The target is PurS, a subunit of phosphoribosylformylglycinamidine synthase from a Trueperaceae bacterium.

Target sequence: MPEFRAVVLVMLKPSLLDPQGRAVERTVQRLGSKNVKDMRIGKRIELFIEGDREAVEVQLEGLAREVLSNPITEDFSIQLSEL

Starting nanobody, numbered sequentially along the chain: QVQLVESGGGLVQAGDSLRLSCAASGRTFSDYSMGWFRQALGKEREFVAVINSSGTITYYTDSVKGRFTISRDNAKNTVYLQMNSLKPEDTAVYYCARARKGSSLGKDSQNKVDYWGQGTQVTVSS

Folding the sequences together gives this model.
């Protein structure tokens, strides 16, 4: 069966405050980079998965929505690569 | 029954960026994976990129990975291809494609396409 590498990116929805991003942004500005704005922080999740690609896509979307992210507060994207 | 209309092609220099758009007619756009193929002069049409129906999963051919980004806006029935760091080897007619319901697209997947666009020419000079 084909093997894939998946990169799942998870970010807070744009409408939500990102306290961790804001805290790092303030620190970076204090250290001199005052032109940095709107800093946001997320998760990059890397995994390997095997199977038929169409089935893998369905499975990965379910995992990302139900396990890897909070669908109320976060968005996700998945980049799939065949190995 | 369904029409796919590409736009945004043109002549650019190596290293430039270009954004292609594909407008789809019909009310079921959000049910389908969408992709881009390209065909260089004298070559077979080849897969470039695909995005699933919800817009959450992307898949690219190796030669464009890291340079091209496929995206979609289901409210506007439009799929996009952002092409950065263009090379002369990217010169081709680019075709928008809609996959059959339940299918995705990839290498050797032309038989999984149910509608093709007319194509838009991208020419990258060195």
């Amino acid at each position: 069966m084909p093997e894939f590498r998946a990169v799942v990116l998870v970010m807070l929805k744009p409408s939500l405050l990102d306290p961790q991003g804001r805290a790092v942004e303030r620190t970076v500005q204090r250290l001199g980079s005052k032109n940095v704005k709107d800093m946001r922080i997320g998760k990059r999740i890397e995994l390997f998965i095997e199977g038929d690609r169409e089935a893998v896509e369905v499975q990965l979307e379910g995992l990302a929505r139900e396990v890897l992210s909070n669908p109320i507060t976060e968005d996700f994207s998945i980049q799939l690569s065949e190995l | 029954q369904v029409q796919l209309v590409e736009s945004g092609g043109g002549l650019v220099q190596a290293g430039d960026s270009l954004r292609l758009s594909c407008a789809a007619s019909g009310r079921t756009f959000s049910d389908y994976s969408m992709g881009w193929f390209r065909q260089a002069l004298g070559k077979e049409r080849e897969f470039v990129a695909v995005i699933n129906s919800s817009g959450t999963i992307t898949y690219y051919t190796d030669s464009v990975k890291g340079r091209f980004t496929i995206s979609r806006d289901n409210a506007k029935n439009t799929v996009y291809l952002q092409m950065n760091s263009l090379k002369p080897e990217d010169t081709a007619v680019y075709y928008c494609a809609r996959a059959r319901k339940g299918s995705s697209l990839g290498k050797d997947s032309q038989n999984k396409v149910d509608y093709w666009g007319q194509g838009t020419q991208v020419t990258v000079s060195s």

All structures and outcomes described here are computed, with each design judged at its predicted interface, and none is measured.

The first step, T58H/S104G/K112L, gives a far poorer predicted binder than the starting design. In the starting nanobody, Thr58 of CDR2 pairs backbone to backbone with the target's strand at Ile78 and Leu80. In CDR3, Ser104 hydrogen-bonds to Arg53, Glu54 and Glu57 of a target helix, and Lys112 forms a salt bridge with that same Glu54. The variant cannot be placed reliably, so its contacts are unknown. Removing a hydroxyl and a positive charge opposite a polar helix may be costly, but no single change can be blamed.

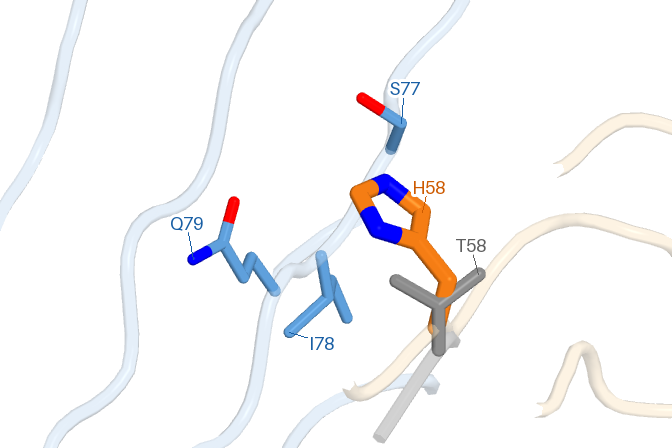
T58H beside the target's Ser77, Ile78 and Gln79, with the old side chain in gray, the new one in orange and target residues in blue. In every panel, a dashed line is a polar contact in that particular model; the text counts only contacts that most of the models share.

V50T/I57N/K112R also falls far below the starting design as a predicted binder. In the original CDR2, Val50 only grazes the target's Arg53, while Ile57 rests against its Glu57 and Ile78. Again no trustworthy pose emerges. Arginine keeps the charge at binder position 112, so a polar asparagine in the greasy site of Ile57 is a plausible, though untested, cause.

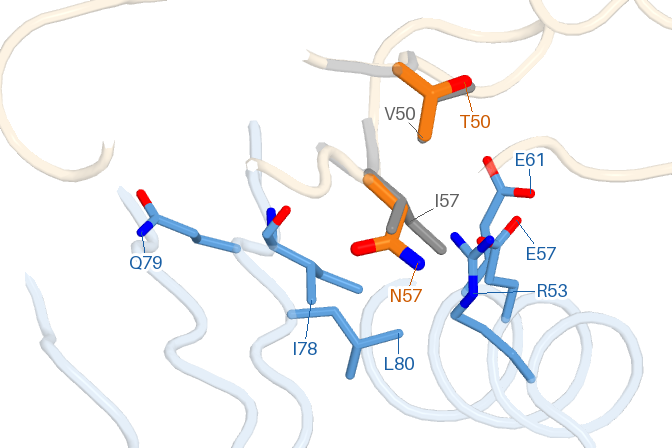
I57N and V50T, with the variant laid onto the earlier design's pose, near the target's Arg53, Glu57, Glu61, Ile78, Gln79 and Leu80.

With T58K/S104W/L105I, the nanobody is a much poorer predicted binder. These changes affect the strand-pairing Thr58, the hydrogen-bonding Ser104 and the neighboring Leu105, whose backbone bonds to the target's Arg53. Tryptophan may be too bulky to replace a serine so close to the helix, but the placement is too uncertain to tell.

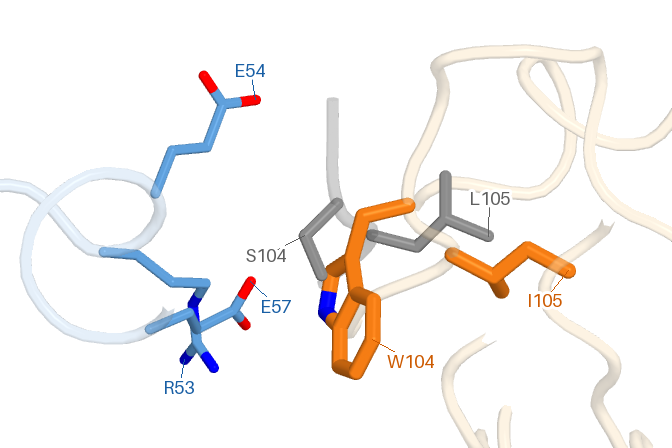
S104W and L105I with the target's Arg53, Glu54 and Glu57.

K107R leaves the design about as good a predicted binder as the start. Neither lysine nor arginine at this CDR3 position keeps a steady contact with the target, so the exchange has little to act on. The starting design remains the best so far.

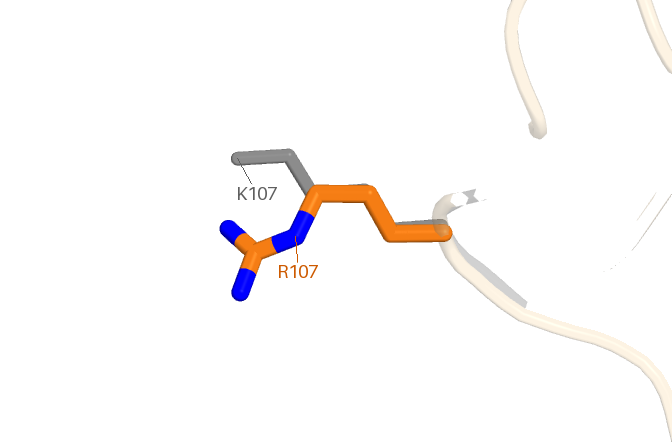
K107R, with no target residue close enough to be drawn.

Y59T makes a better predicted binder and is carried forward. The binder's Tyr59, in CDR2, lies across the target's Arg53, Leu80, Ser81 and Glu82 and hydrogen-bonds to Glu82. The smaller threonine still packs against Arg53 and Leu80, and now hydrogen-bonds to Arg53 and to the Leu80 backbone, linking the target's helix and strand. Removing the ring may also let CDR3 settle closer: the binder's Ser104 now packs against Arg53, and the backbone of its Lys107 reaches Glu82.

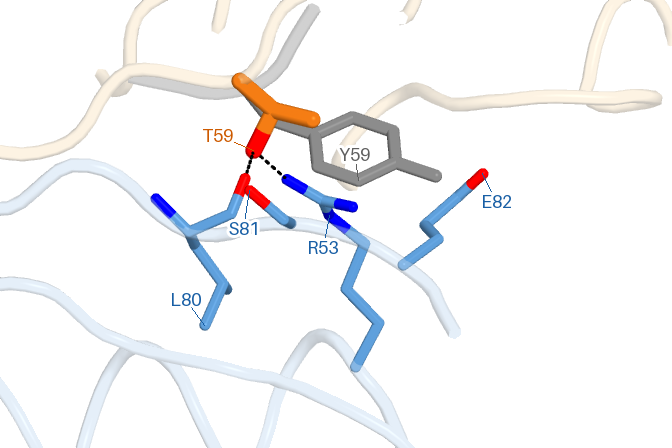
Y59T with the target's Arg53, Leu80, Ser81 and Glu82.

Added to this design, L105D yields a poorer predicted binder. The backbone of the binder's Leu105 hydrogen-bonds to the target's Arg53, whereas aspartate merely lies against that arginine and forms no salt bridge. Next door, the binder's Ser104 loses its hold on Arg53 and its backbone bond to Glu54. The new charge seems to unsettle the loop without finding a partner.

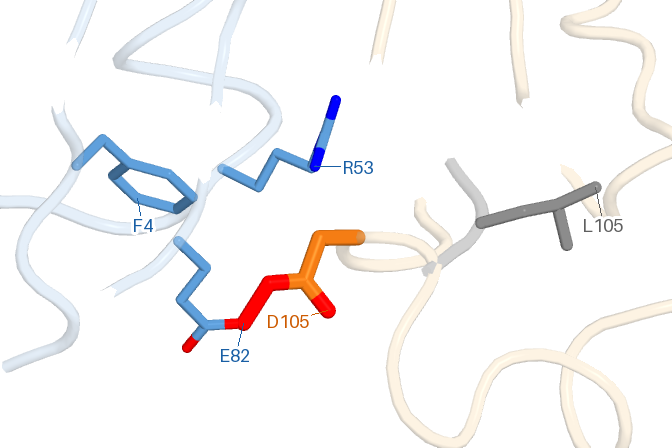
L105D, with the old binder laid onto the new pose, near the target's Phe4, Arg53 and Glu82.

I57V/S104G/G106F is a far poorer predicted binder than the best design so far. The binder's Val57 keeps the isoleucine's contacts with the target's Glu57, Ile78 and Leu80 and adds Glu61. Phe106 leans on the target's Arg53, where the binder's glycine only brushed Glu82. Gly104, however, retains just the backbone bond to the target's Glu54, and the backbones of binder residues 105 and 107 let go of Arg53 and Glu82. The lost contacts point to CDR3, without separating its two changes.

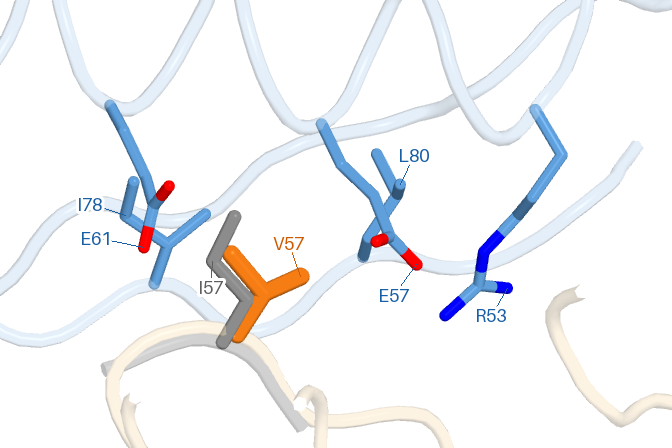
I57V with the target's Arg53, Glu57, Glu61, Ile78 and Leu80.

The next step, V50P/S54I/G102Y, produces a much poorer predicted binder, with no dependable pose. The binder's Val50 and Gly102 hardly meet the target, but its Ser54 hydrogen-bonds to the target's Glu61, which an isoleucine side chain cannot do. Proline could also distort the base of CDR2, and tyrosine could reshape CDR3, so the cause stays open.

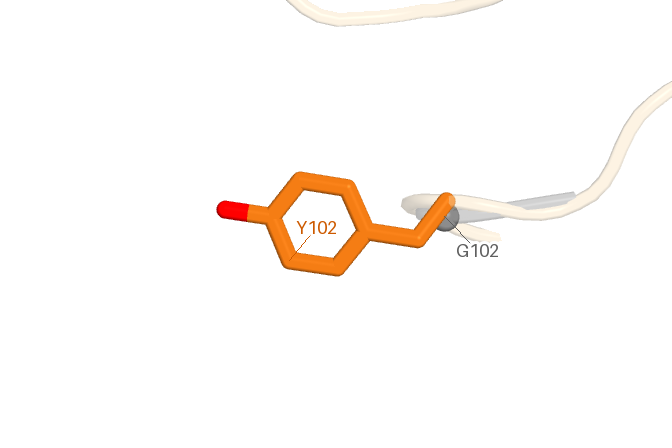
G102Y, with the variant laid onto the earlier design's pose and no target residue close enough to be drawn.

S104E alone is enough to make a far poorer predicted binder. Glutamate lies against the target's Arg53, Glu54 and Glu57 and keeps the backbone bond to Glu54, but loses the serine's hydrogen bonds to Arg53 and Glu57. The binder's Leu105 also releases Arg53. A negative charge now sits close to the target's Glu57, so repulsion probably adds to the cost of a longer side chain.

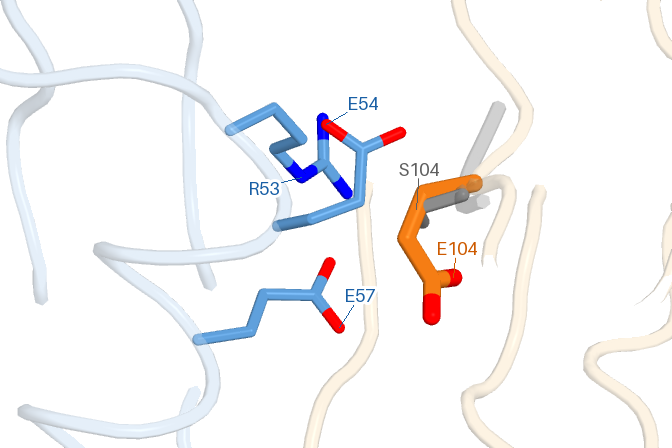
S104E with the target's Arg53, Glu54 and Glu57.

After T56S, the design is an essentially equivalent predicted binder, and threonine is kept. Either residue at this CDR2 position hydrogen-bonds to the target's Glu61, rests on Phe76 and pairs with the Ile78 backbone. The threonine's methyl group appears to contribute little.

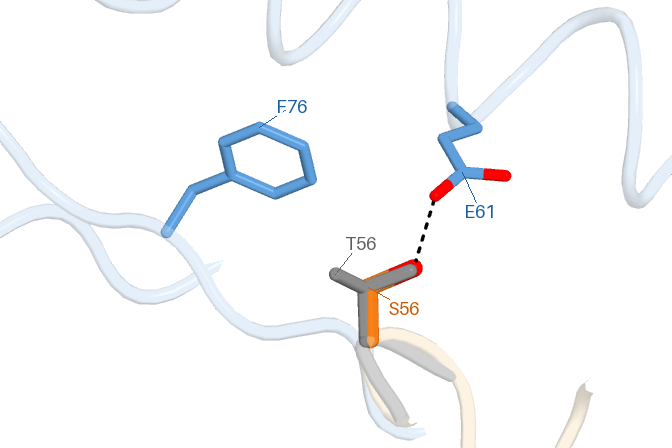
T56S with the target's Glu61 and Phe76.

K107R, now made in the presence of Thr59, gives a better predicted binder and joins the best design so far. The binder's Lys107 holds the target's Glu82 only through its backbone. Arginine keeps that bond, packs against Glu82 and forms a salt bridge with it, as suits its broad, positively charged tip. The same change was neutral while Tyr59 occupied this glutamate, which suggests that Y59T opened the site.

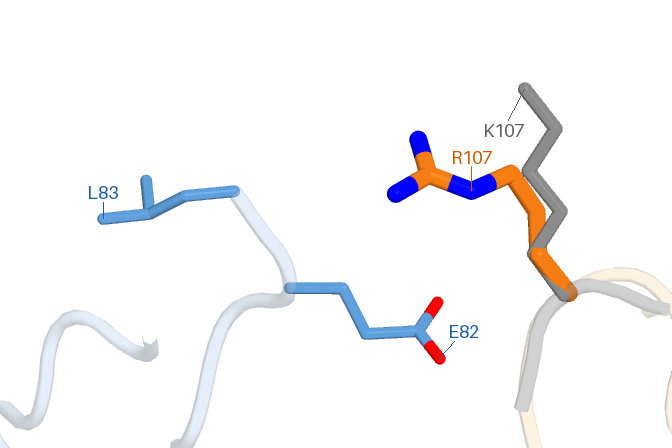
K107R with the target's Glu82 and Leu83.

G102H is neither a better nor a poorer predicted binder, and is not kept. Like glycine, histidine at this CDR3 position only skims the target's Glu54. The binder's Asn52 gains a hydrogen bond to the target's Glu61, with no evident benefit.

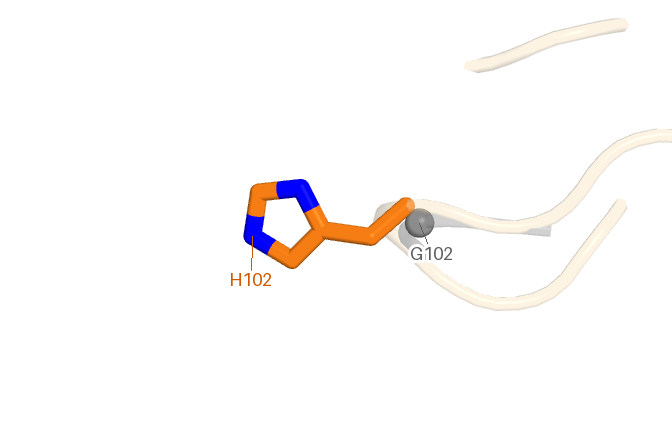
G102H, with no target residue close enough to be drawn.

Together, V50D/T56K/S103A make a better predicted binder, and all three are carried forward. Where the binder's Val50 scarcely reached the target's Arg53, aspartate forms a salt bridge. Lys56 gives up the threonine's hydrogen bond to the target's Glu61, but lies against Glu61 and Phe76 and preserves the backbone pairing with Ile78. Ala103, like the serine before it, makes only glancing contact with the target's Glu54.

Elsewhere in the binder, Asn52 bonds to Glu61, Thr59 stops packing against Leu80, and Ser104 loses its hydrogen bond to Arg53 while settling against Glu54. The new salt bridge is an appealing explanation for the gain, but none of these changes is tested alone.

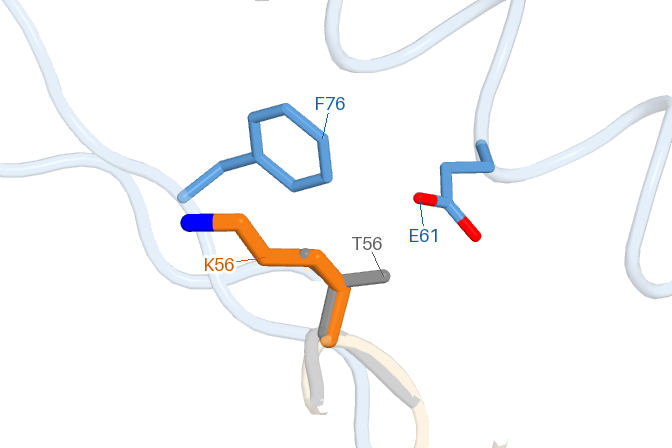
T56K with the target's Glu61 and Phe76.

Tried on this new background, G102H is again a comparable predicted binder, and glycine stays. The histidine still makes almost no contact with the target's Glu54. The binder's Asp50 comes close to the like charge of the target's Glu57, without apparent cost.

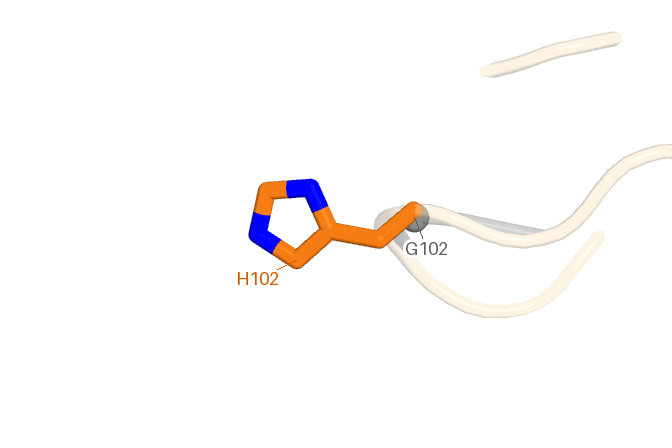
G102H, with no target residue near enough to be shown.

S104K results in a far poorer predicted binder. Lysine forms a salt bridge with the target's Glu57 and still touches Arg53, but loses the serine's packing and backbone bond at Glu54. Further away, the binder's Thr59 releases the target's Leu80 backbone, its Arg107 loses its backbone bond and packing at Glu82, and its Asp50 nears Glu57. The charge is complementary, yet the long side chain probably pushes the surrounding contacts out of place.

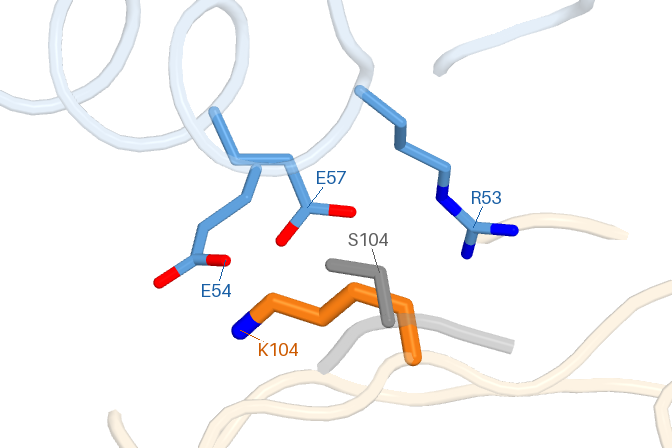
S104K with the target's Arg53, Glu54 and Glu57.

With A103N, the design stays about level as a predicted binder, so alanine remains. Both residues sit at the fringe of the interface, just brushing the target's Glu54. The binder's Asp50 again approaches the target's Glu57, to no clear effect.

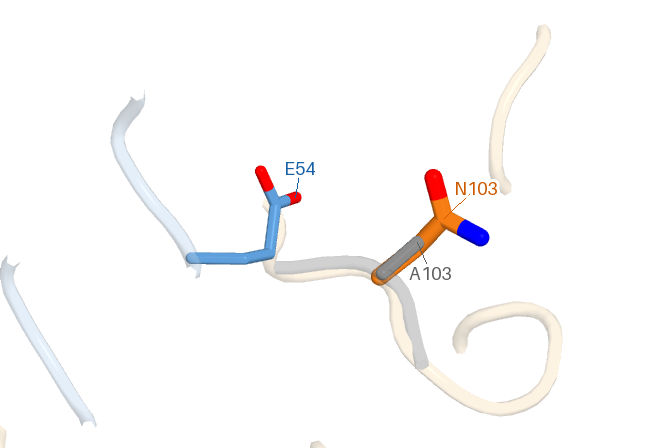
A103N with the target's Glu54.

A far poorer predicted binder comes from S104R. Arginine makes a salt bridge with the target's Glu57 but abandons the serine's contacts with Arg53 and Glu54. The binder's Thr58 gains a hydrogen bond to the target's Ile78 backbone, while its Asn52, Thr59 and Arg107 lose bonds to Glu61, Leu80 and Glu82, respectively. Since long side chains of either charge fare badly here, the site appears to call for the small size and hydroxyl of serine.

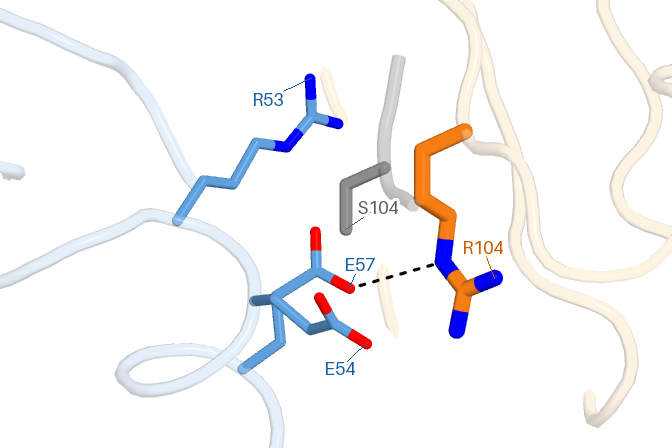
S104R with the target's Arg53, Glu54 and Glu57.

N52Q/G102S/R107N is a much poorer predicted binder than the best design so far. The binder's Gln52 keeps the hydrogen bond to the target's Glu61, and its Ser102 stays marginal to Glu54. Asn107 keeps the backbone bond to the target's Glu82 and trades the arginine's packing for a hydrogen bond. The binder's Ser104 stops packing against Glu54, and its Asp50 nears Glu57. Losing the positive charge beside Glu82 may matter, but these modest shifts do not fully explain so large a drop.

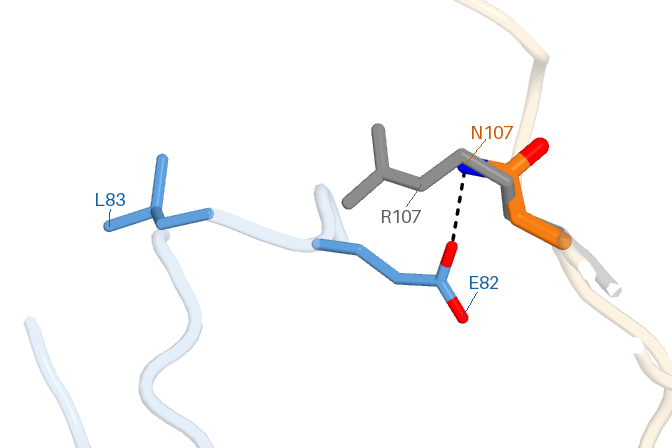
R107N with the target's Glu82 and Leu83.

The best design overall carries V50D/T56K/Y59T/S103A/K107R. It is a far better predicted binder than the start, and its interface is modelled with confidence.

Final sequence: QVQLVESGGGLVQAGDSLRLSCAASGRTFSDYSMGWFRQALGKEREFVADINSSGKITTYTDSVKGRFTISRDNAKNTVYLQMNSLKPEDTAVYYCARARKGASLGRDSQNKVDYWGQGTQVTVSS

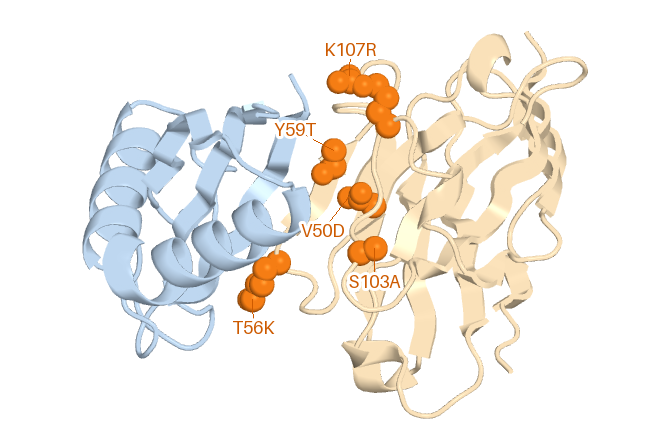
The whole final complex, with the target in pale blue, the binder in pale orange and the side chains that differ from the start as orange spheres.

The predictions favor a binder that holds the target's strand and the neighboring helix together. Binder positions 56 and 58 pair with the strand at Ile78 and Leu80 through their backbones, and position 56 accommodates threonine, serine or lysine. A hydrophobic Ile57 rests between strand and helix, while the framework's Tyr60 and Lys65 meet the target's Gln79 and Ser81. At binder position 59, a small hydroxyl-bearing threonine is preferred to tyrosine, and with it in place, arginine is preferred to lysine at 107, beside the target's Glu82.

Along the helix, the favored design answers the target's Arg53 with Asp50, its Glu54 with Lys112, and its Glu61 with the hydrogen-bonding Asn52 and Ser54, although none of these is tested in isolation. The clearest preference is for serine at binder position 104, close against the target's Arg53, Glu54 and Glu57. Fringe positions 102 and 103 accept the single changes tried but gain nothing from them. The predictions disfavor long charged side chains at 104, aspartate at 105, and any salt bridge that comes at the expense of the surrounding backbone hydrogen bonds.